Notes on a minibinder for UreE

A protein surface that mixes exposed hydrocarbon with charged side chains poses a double problem: a binder has to cover the greasy parts while leaving each charge either a partner or access to water. The site considered here, on the bacterial urease accessory protein UreE, is such a surface, with isoleucines and arginines on strands bordered by loops.

The target sequence is: MIVEEIQGNIAQLSQDEKNIHIEKVYLENSDLVKRIQRVTSDHGTEIGIRLSQPIDLQYGDILYRDDQNMIIIDVNSEDIIAIRPRTIKEMGEIAHQLGNRHLPAQFTDENEMLVQYDYLVEDLLKEQGIPYQREDRKVNQAFKHIGHSHD

The starting design, a helical minibinder of 79 residues, is: GKMKIDEIAENFVEYVIKYGGLDGEKFNFKEQFSEDNLEDDLKNALLVYIEDVAKDAREIIEENMDEIVEEAIEKLKER

In silico complex, binder last:
């Protein structure tokens, strides 16, 4: 099947709306930025994605939905560092230092800075005494790789 | 006979630009593609393109089935 647009996101659905058969397309973080790709669900359904607008895919995006079935985007877990600075000053300092290294990062509503695991980043955080946690996490959105391509 | 590869590639590039969100005043190849993943990204996009082309061809055949069969019957009788 060909999917030309996203039908919404499961985060916007009630529990009753989710009480149908759900198939999942598991993507790596780097696949979330691909607007044209062929993917396969966990039930073997082959799907051609061809989005005309420059939007990224994200966790929970609905590729297909009818009365009985739904196919959604899921993400594979990846090894990340969740940085949890105690103050705005700490967040500013660590974000500036890691930005100078051109590391892709994300910021959550829980006052976290997420980066992909890097031994040197972990050492830096230990040296500066900044609270952090290394964990496997499903990162819902693509890490932004490029410095100024979208500025 | 063989299709001309150059023509297929050109049509495919136009498809990627149209449906990949790459149209625009500031298109820059190096900024919008990672050289590490470019080949795989284009191979995946080509699979979608093939499905789209196949769907269009199927629709044309289905809309013209009777005419195609009538022409085929006449050509078979000529042999």
């Amino acid at each position: 099947m060909i999917v030309e647009e996203i039908q919404g996101n499961i985060a916007q659905l009630s529990q009753d709306e989710k009480n149908i058969h759900i198939e999942k397309v598991y993507l790596e973080n780097s696949d979330l930025v691909k607007r044209i790709q062929r993917v396969t669900s966990d039930h073997g359904t082959e799907i051609g994605i061809r989005l005309s607008q420059p939007i990224d895919l994200q966790y929970g995006d609905i590729l297909y939905r009818d009365d009985q079935n739904m196919i959604i985007i899921d993400v594979n877990s990846e090894d990340i560092i969740a940085i949890r600075p105690r103050t705005i000053k700490e967040m500013g300092e660590i974000a500036h230092q890691l930005g100078n290294r051109h590391l892709p990062a994300q910021f959550t509503d829980e006052n976290e800075m997420l980066v992909q695991y890097d031994y040197l980043v972990e050492d830096l955080l230990k040296e500066q005494g900044i609270p952090y946690q290394r964990e496997d996490r499903k990162v819902n959105q693509a890490f932004k790789h490029i410095g100024h391509s979208h500025d | 006979g063989k299709m001309k590869i150059d023509e297929i590639a050109e049509n495919f590039v136009e498809y990627v630009i149209k449906y990949g969100g790459l149209d625009g005043e500031k298109f820059n190849f190096k900024e919008q593609f990672s050289e590490d993943n470019l080949e795989d990204d284009l191979k995946n996009a080509l699979l979608v393109y093939i499905e789209d082309v196949a769907k269009d061809a199927r629709e044309i055949i289905e809309e013209n089935m009777d005419e195609i069969v009538e022409e085929a019957i006449e050509k078979l009788k000529e042999r």

All structures and effects on binding are computed rather than measured, and may be mistaken. Each mutant is made from the best design so far, called the parent sequence, and compared with it. Changes are always in the binder.

The first mutant carries Y19W in helix 1. The starting design has no reliable placement on UreE, so Tyr19 has no assignable contacts. Predicted affinity is lower. The larger ring brings no settled pose either, and the loss has no structural explanation.

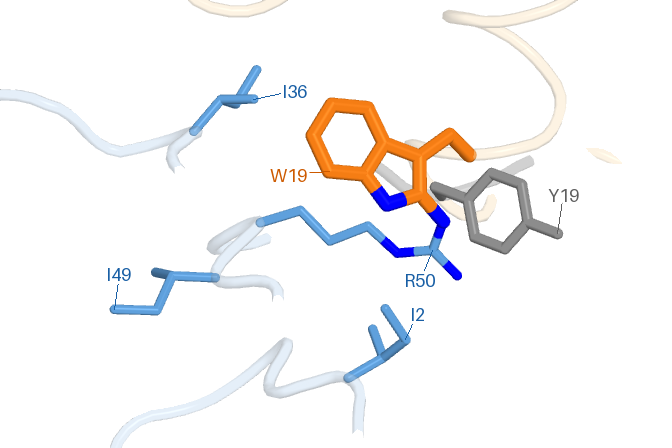
Y19W is superposed near target Ile2, Ile36, Ile49 and Arg50, with the old side chain gray, the new one orange and target residues blue. Only one of the repeated predictions is pictured each time, with dashes for its possible hydrogen bonds; some don't hold up in repeat predictions, and the text doesn't count them.

A45D and E51Q add one negative charge to helix 2 and remove another, at positions whose partners are unknown. The pair lowers predicted affinity. Docking remains uncertain, and neither change can be singled out.

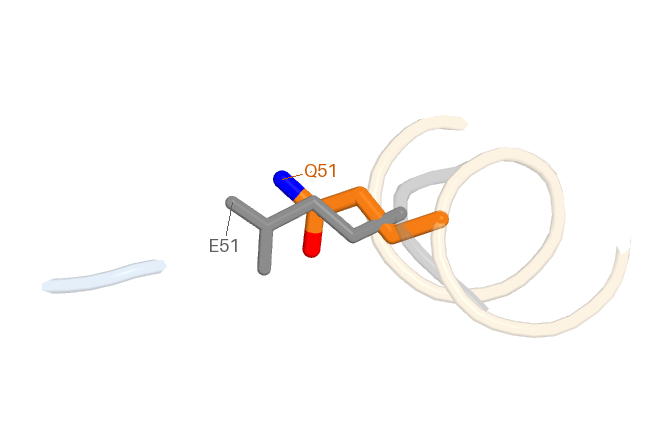
E51Q is shown superposed, with no target residue near enough to draw.

E51S and D52L replace two neighboring acids of helix 2, both without defined contacts. This mutant has lower predicted affinity and no dependable pose. Losing negative charge may be unhelpful against an arginine-bearing site, but that is only an inference.

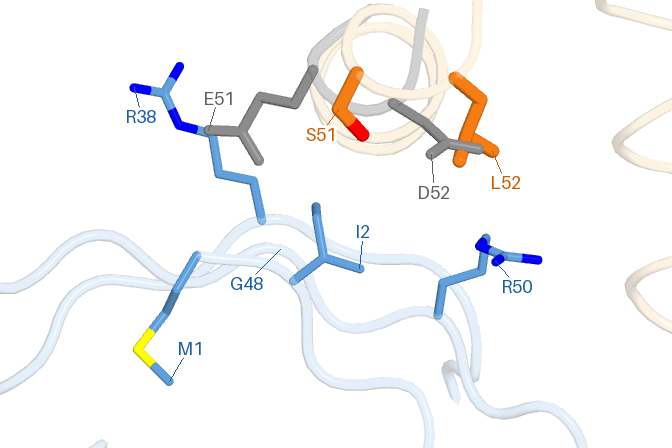
E51S and D52L appear with target Met1, Ile2, Arg38, Gly48 and Arg50.

K18E reverses a charge in helix 1, while L22I reshapes a side chain in the following loop. Neither old residue has a known partner. Predicted affinity is essentially unchanged, the placement stays unresolved, and the changes are not kept.

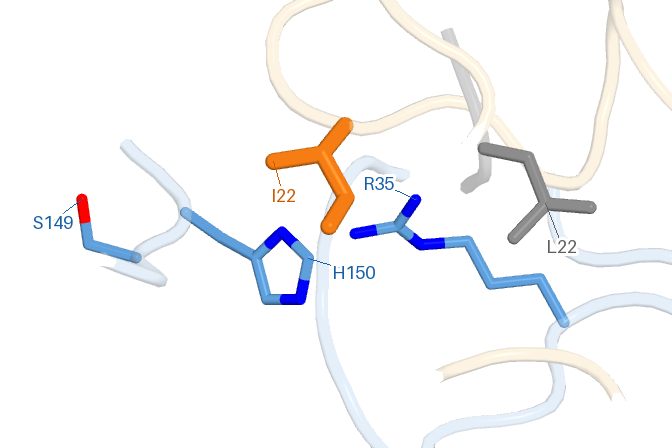
L22I is superposed beside target Arg35, Ser149 and His150.

D41W and N44W put tryptophans in place of two small polar residues of helix 2, again with no contacts established. The result is lower predicted affinity. The added aromatic surface yields no clear binding mode from which to read a cause.

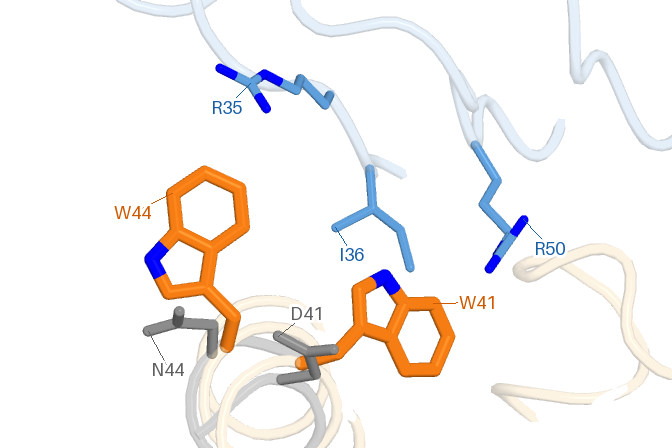
An overlay shows D41W and N44W with target Arg35, Ile36 and Arg50.

Y19R exchanges the helix 1 tyrosine, still unplaced, for a flexible cation. Predicted affinity comes out lower, with no trustworthy pose. Since tryptophan also loses here, the size and shape of tyrosine may suit the position.

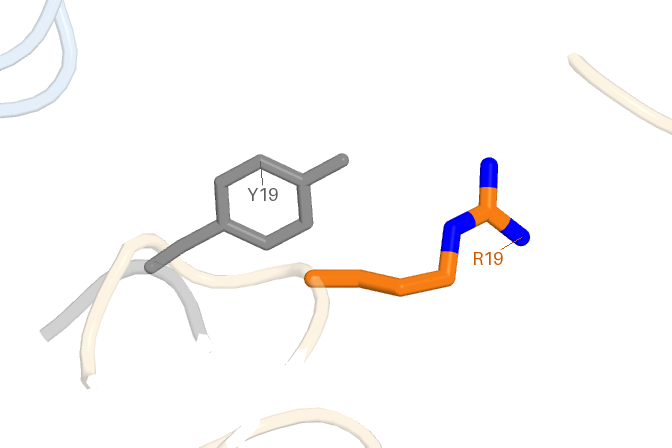
An overlay shows Y19R, with no target residue within drawing distance.

E25R reverses a charge in the loop after helix 1, where Glu25 has no assignable partner. Predicted affinity is higher, and this mutant becomes the parent sequence. The binder now adopts a defined pose, in which Arg25 just grazes target Asp151. Replacing an acid near another acid could relieve repulsion, although so slight a contact hardly explains the whole effect.

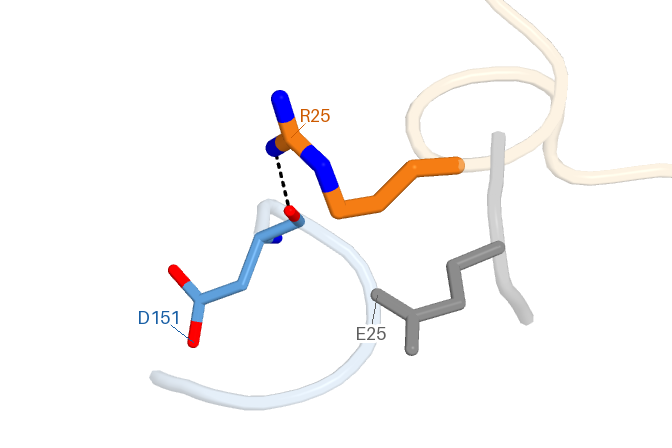
E25R is superposed next to target Asp151.

E31V and Q32N alter the loop leading into helix 2. In the parent sequence, Glu31 rests against target Val33, and Gln32 hydrogen-bonds to the backbone of target Val33 and Arg35. Predicted affinity is much lower, and the defined pose is lost. Asparagine, one methylene shorter than glutamine, may not reach that backbone, but the branched valine could also be responsible.

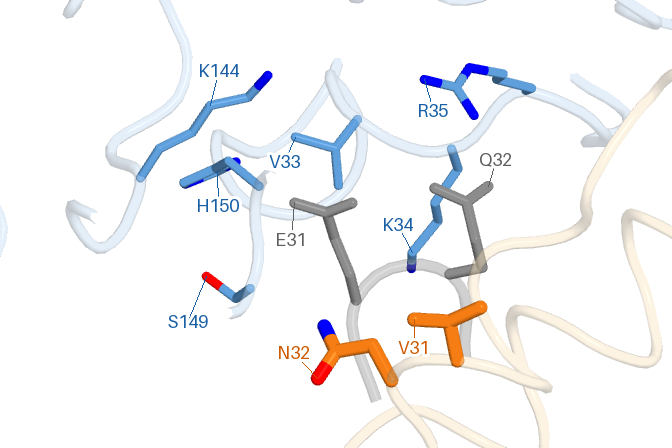
Q32N and E31V are superposed among target Val33, Lys34, Arg35, Lys144, Ser149 and His150.

L22Y and N44F introduce aromatic rings at two light contacts: loop residue Leu22 brushes target Pro54, and Asn44 of helix 2 brushes target Arg38. Together they give far lower predicted affinity. The mutant cannot be placed reliably, perhaps because one or both positions lack room for a ring. A light contact need not mean an empty pocket.

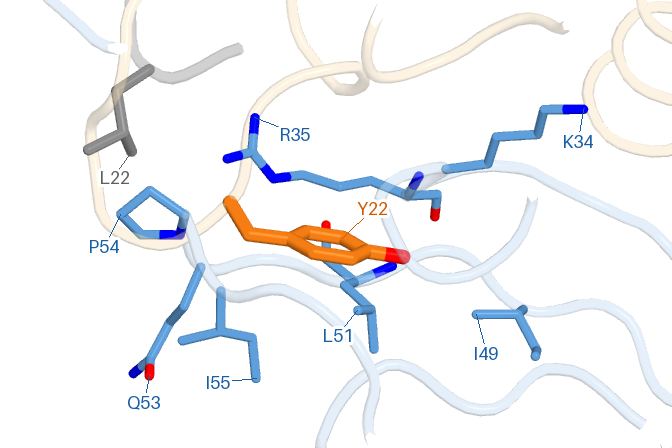
An overlay shows L22Y with target Lys34, Arg35, Ile49, Leu51, Gln53, Pro54 and Ile55.

L22E and Q32I change the leucine beside target Pro54 and the glutamine bonded to the backbone of target Val33 and Arg35. Predicted affinity falls sharply, and no stable placement emerges. An isoleucine side chain cannot form hydrogen bonds, a plausible cost that cannot be separated from that of the new charge at position 22.

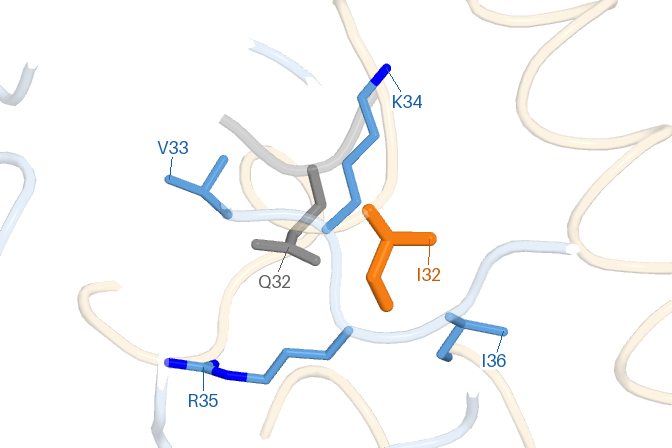
Q32I is superposed against target Val33, Lys34, Arg35 and Ile36.

Y15E and V48Q involve both helix 1 and helix 2. Tyr15 lies against target Ile36 and Arg50 and hydrogen-bonds to that arginine, while Val48 contacts target Ile36, Gln37, Arg38 and Gly48. This mutant is far lower in predicted affinity and has no clear pose. Both old residues cover the same exposed isoleucine, and their more polar replacements would probably pay to shed water there with little in return.

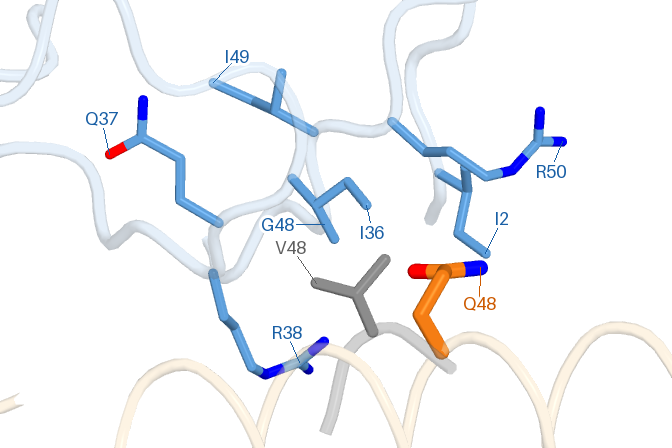
An overlay shows V48Q with target Ile2, Ile36, Gln37, Arg38, Gly48, Ile49 and Arg50.

Y19F and Q32D each alter a hydrogen-bonding group. Tyr19 covers target Ile36 and Arg50 and bonds to the latter, while Gln32 bonds to the target's loop backbone. Predicted affinity is much lower, and the new contacts are uncertain. Phenylalanine lacks the hydroxyl, and an aspartate side chain cannot donate to a backbone carbonyl, so either lost interaction might matter.

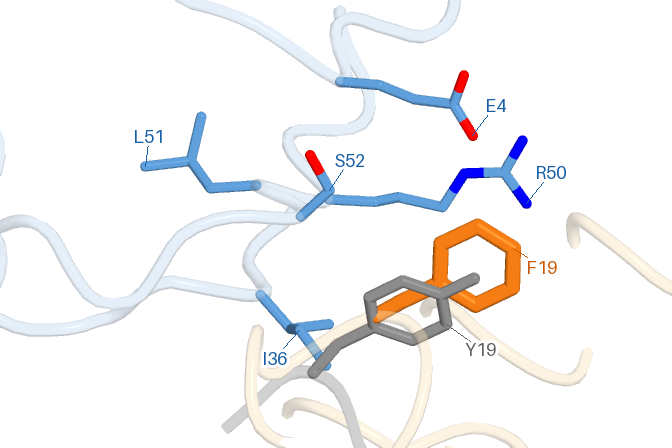
Y19F appears with target Glu4, Ile36, Arg50, Leu51 and Ser52.

V16A trims a helix 1 residue that only just reaches target Ile36, and N28L replaces a loop residue with no persistent target contact. A large drop in predicted affinity follows, along with loss of the pose. These sparse contacts do not explain it, though the binder's own packing or loop shape may be disturbed.

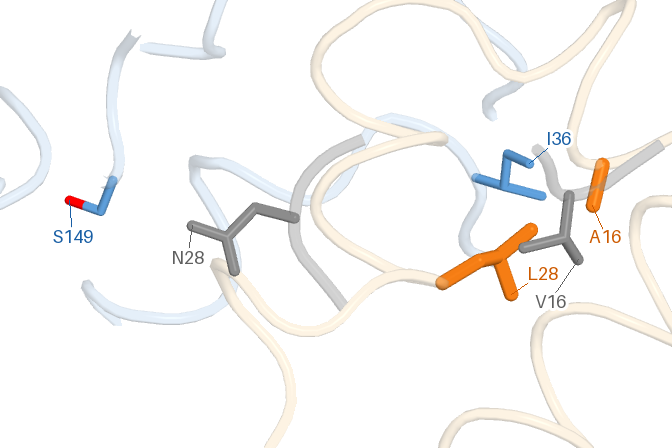
N28L and V16A are superposed with target Ile36 and Ser149.

V16I, on its own, adds one carbon to that valine at the edge of target Ile36. Predicted affinity is far lower, and the docking becomes indeterminate. This suggests a tight space at position 16. The alanine mutant is consistent with a preference for valine's size, although it carries a second change.

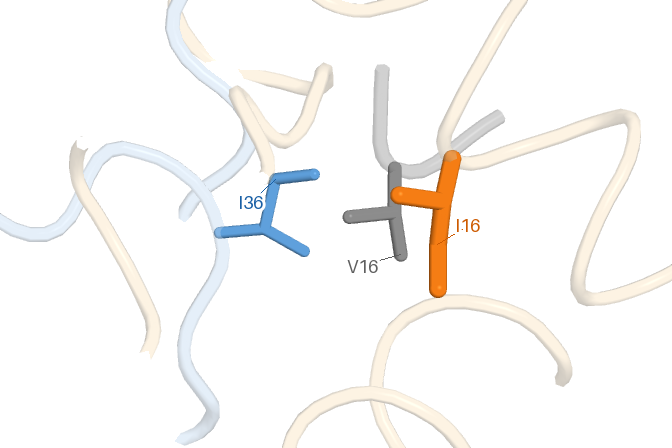
An overlay shows V16I beside target Ile36.

G20Q adds a side chain in helix 1, where Gly20 hydrogen-bonds through its backbone to target Arg35. It comes with I60P in helix 3, where Ile60 has no lasting target contact. Predicted affinity is much higher, and both changes join E25R in the parent sequence.

Gln20 hydrogen-bonds to the backbone of target Val33, Arg35 and Ile36 and lies against target Lys34 and Arg35. Elsewhere, binder Glu31 gains packing and a hydrogen bond with target His148, and binder Asn44 now meets target Gln37. A glutamine amide can both donate and accept hydrogen bonds, which suits exposed backbone and makes Gln20 the likelier source of the gain. Pro60 stays off the interface, but proline can bend a helix, so an indirect contribution remains possible.

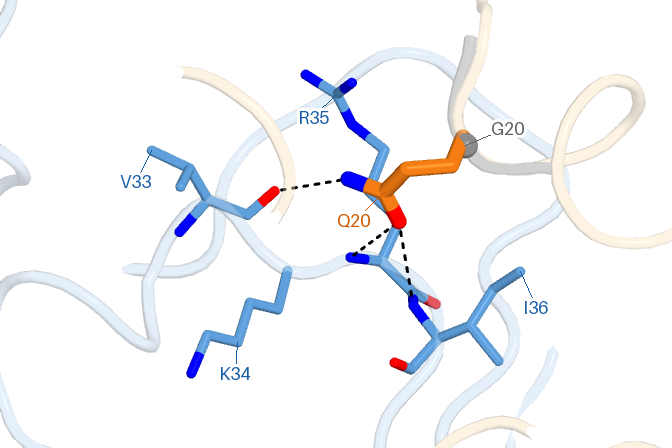
G20Q appears with target Val33, Lys34, Arg35 and Ile36.

N11A changes a helix 1 residue with no regular target partner, and Q32T shortens the loop glutamine, which by now only skims target Val33, Lys34 and Arg35. The mutant has higher predicted affinity, and both changes are carried forward. Thr32 settles against target Val33 and Lys34, Ala11 makes no steady contact, and binder Asp52 comes near the like charge of target Glu4. Earlier mutants that replace Gln32 all lose, but with Gln20 now bonding to the target backbone, position 32 may be free to serve in packing. Alanine could also help by stabilizing its helix.

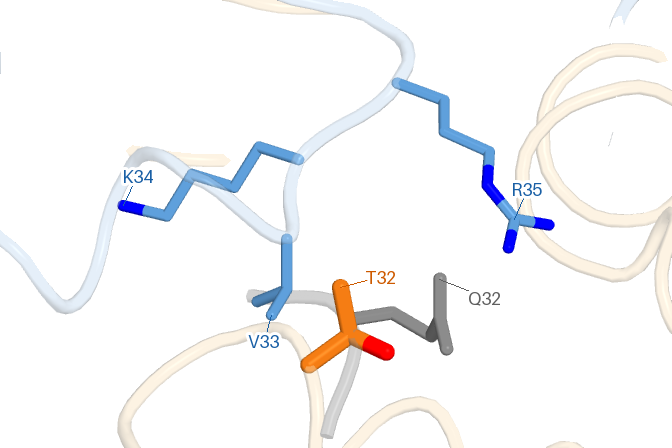
Q32T appears with target Val33, Lys34 and Arg35.

A45E places an acid in helix 2 where the methyl group of Ala45 sits on target Ile36. Predicted affinity is far lower, and the parent sequence stands. No reliable pose remains, probably because a larger, charged side chain fits poorly against the isoleucine. The earlier loss with A45D agrees, though that change is not tested alone.

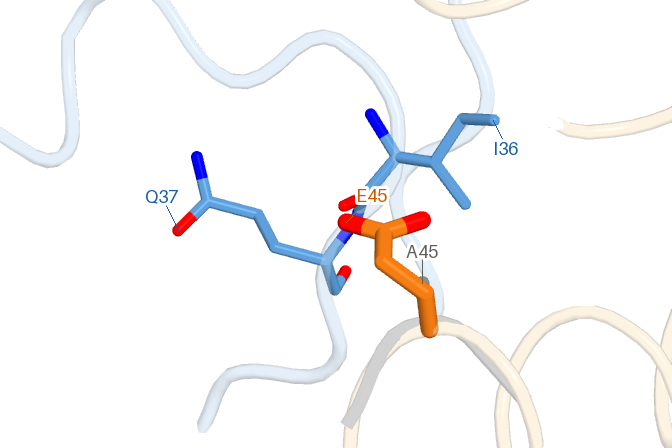
A45E is superposed beside target Ile36 and Gln37.

The best design overall combines N11A, G20Q, E25R, Q32T and I60P. Its interface is confidently modelled, and its predicted affinity is much higher than that of the start.

Its sequence is: GKMKIDEIAEAFVEYVIKYQGLDGRKFNFKETFSEDNLEDDLKNALLVYIEDVAKDAREPIEENMDEIVEEAIEKLKER

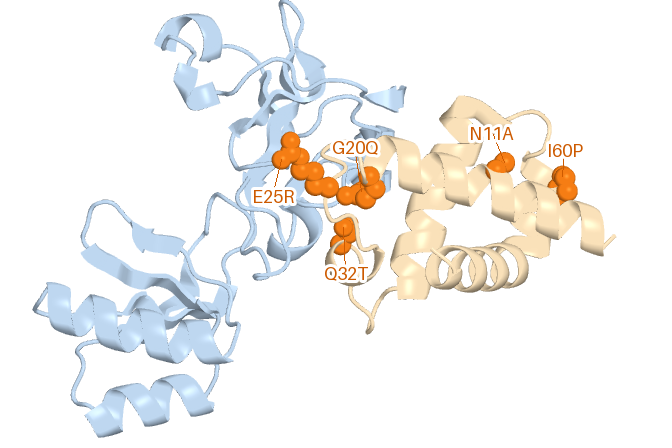
The whole final complex shows the target in pale blue and the binder in pale orange, with side chains that differ from the start as orange spheres.

The predictions favor a binder that closely surrounds target Ile36. Binder Tyr15 and Tyr19 cover it together with target Arg50, while the compact nonpolar side chains of binder Val16, Ala45 and Val48 complete the patch. At the adjoining target loop, from Val33 to Arg35, the favored arrangement is a glutamine at binder position 20 to bond with the backbone, supported by packing from binder Thr32 and Phe33. Binder Leu22 lies along target Ser52 to Pro54.

Around this center, the modelled interface meets the target's positive charges with acids. Binder Asp23, Asp41, Glu51 and Asp52 pair with target Arg35, Lys34, Arg38 and Arg50, respectively, though none of these salt bridges is tested alone. Target Arg38 also receives packing from binder Leu47 and a hydrogen bond to its backbone from binder Asn44. At binder position 25, arginine is preferred to glutamate.

The clearest things to avoid in the binder are glutamate at 45, isoleucine at 16, and tryptophan or arginine at 19. With less certainty, because the changes come in pairs, the predictions also disfavor strongly polar replacements at 15 and 48, bulky rings at 22, 41 and 44, and removing hydrogen bonds to the target loop when no other residue supplies them.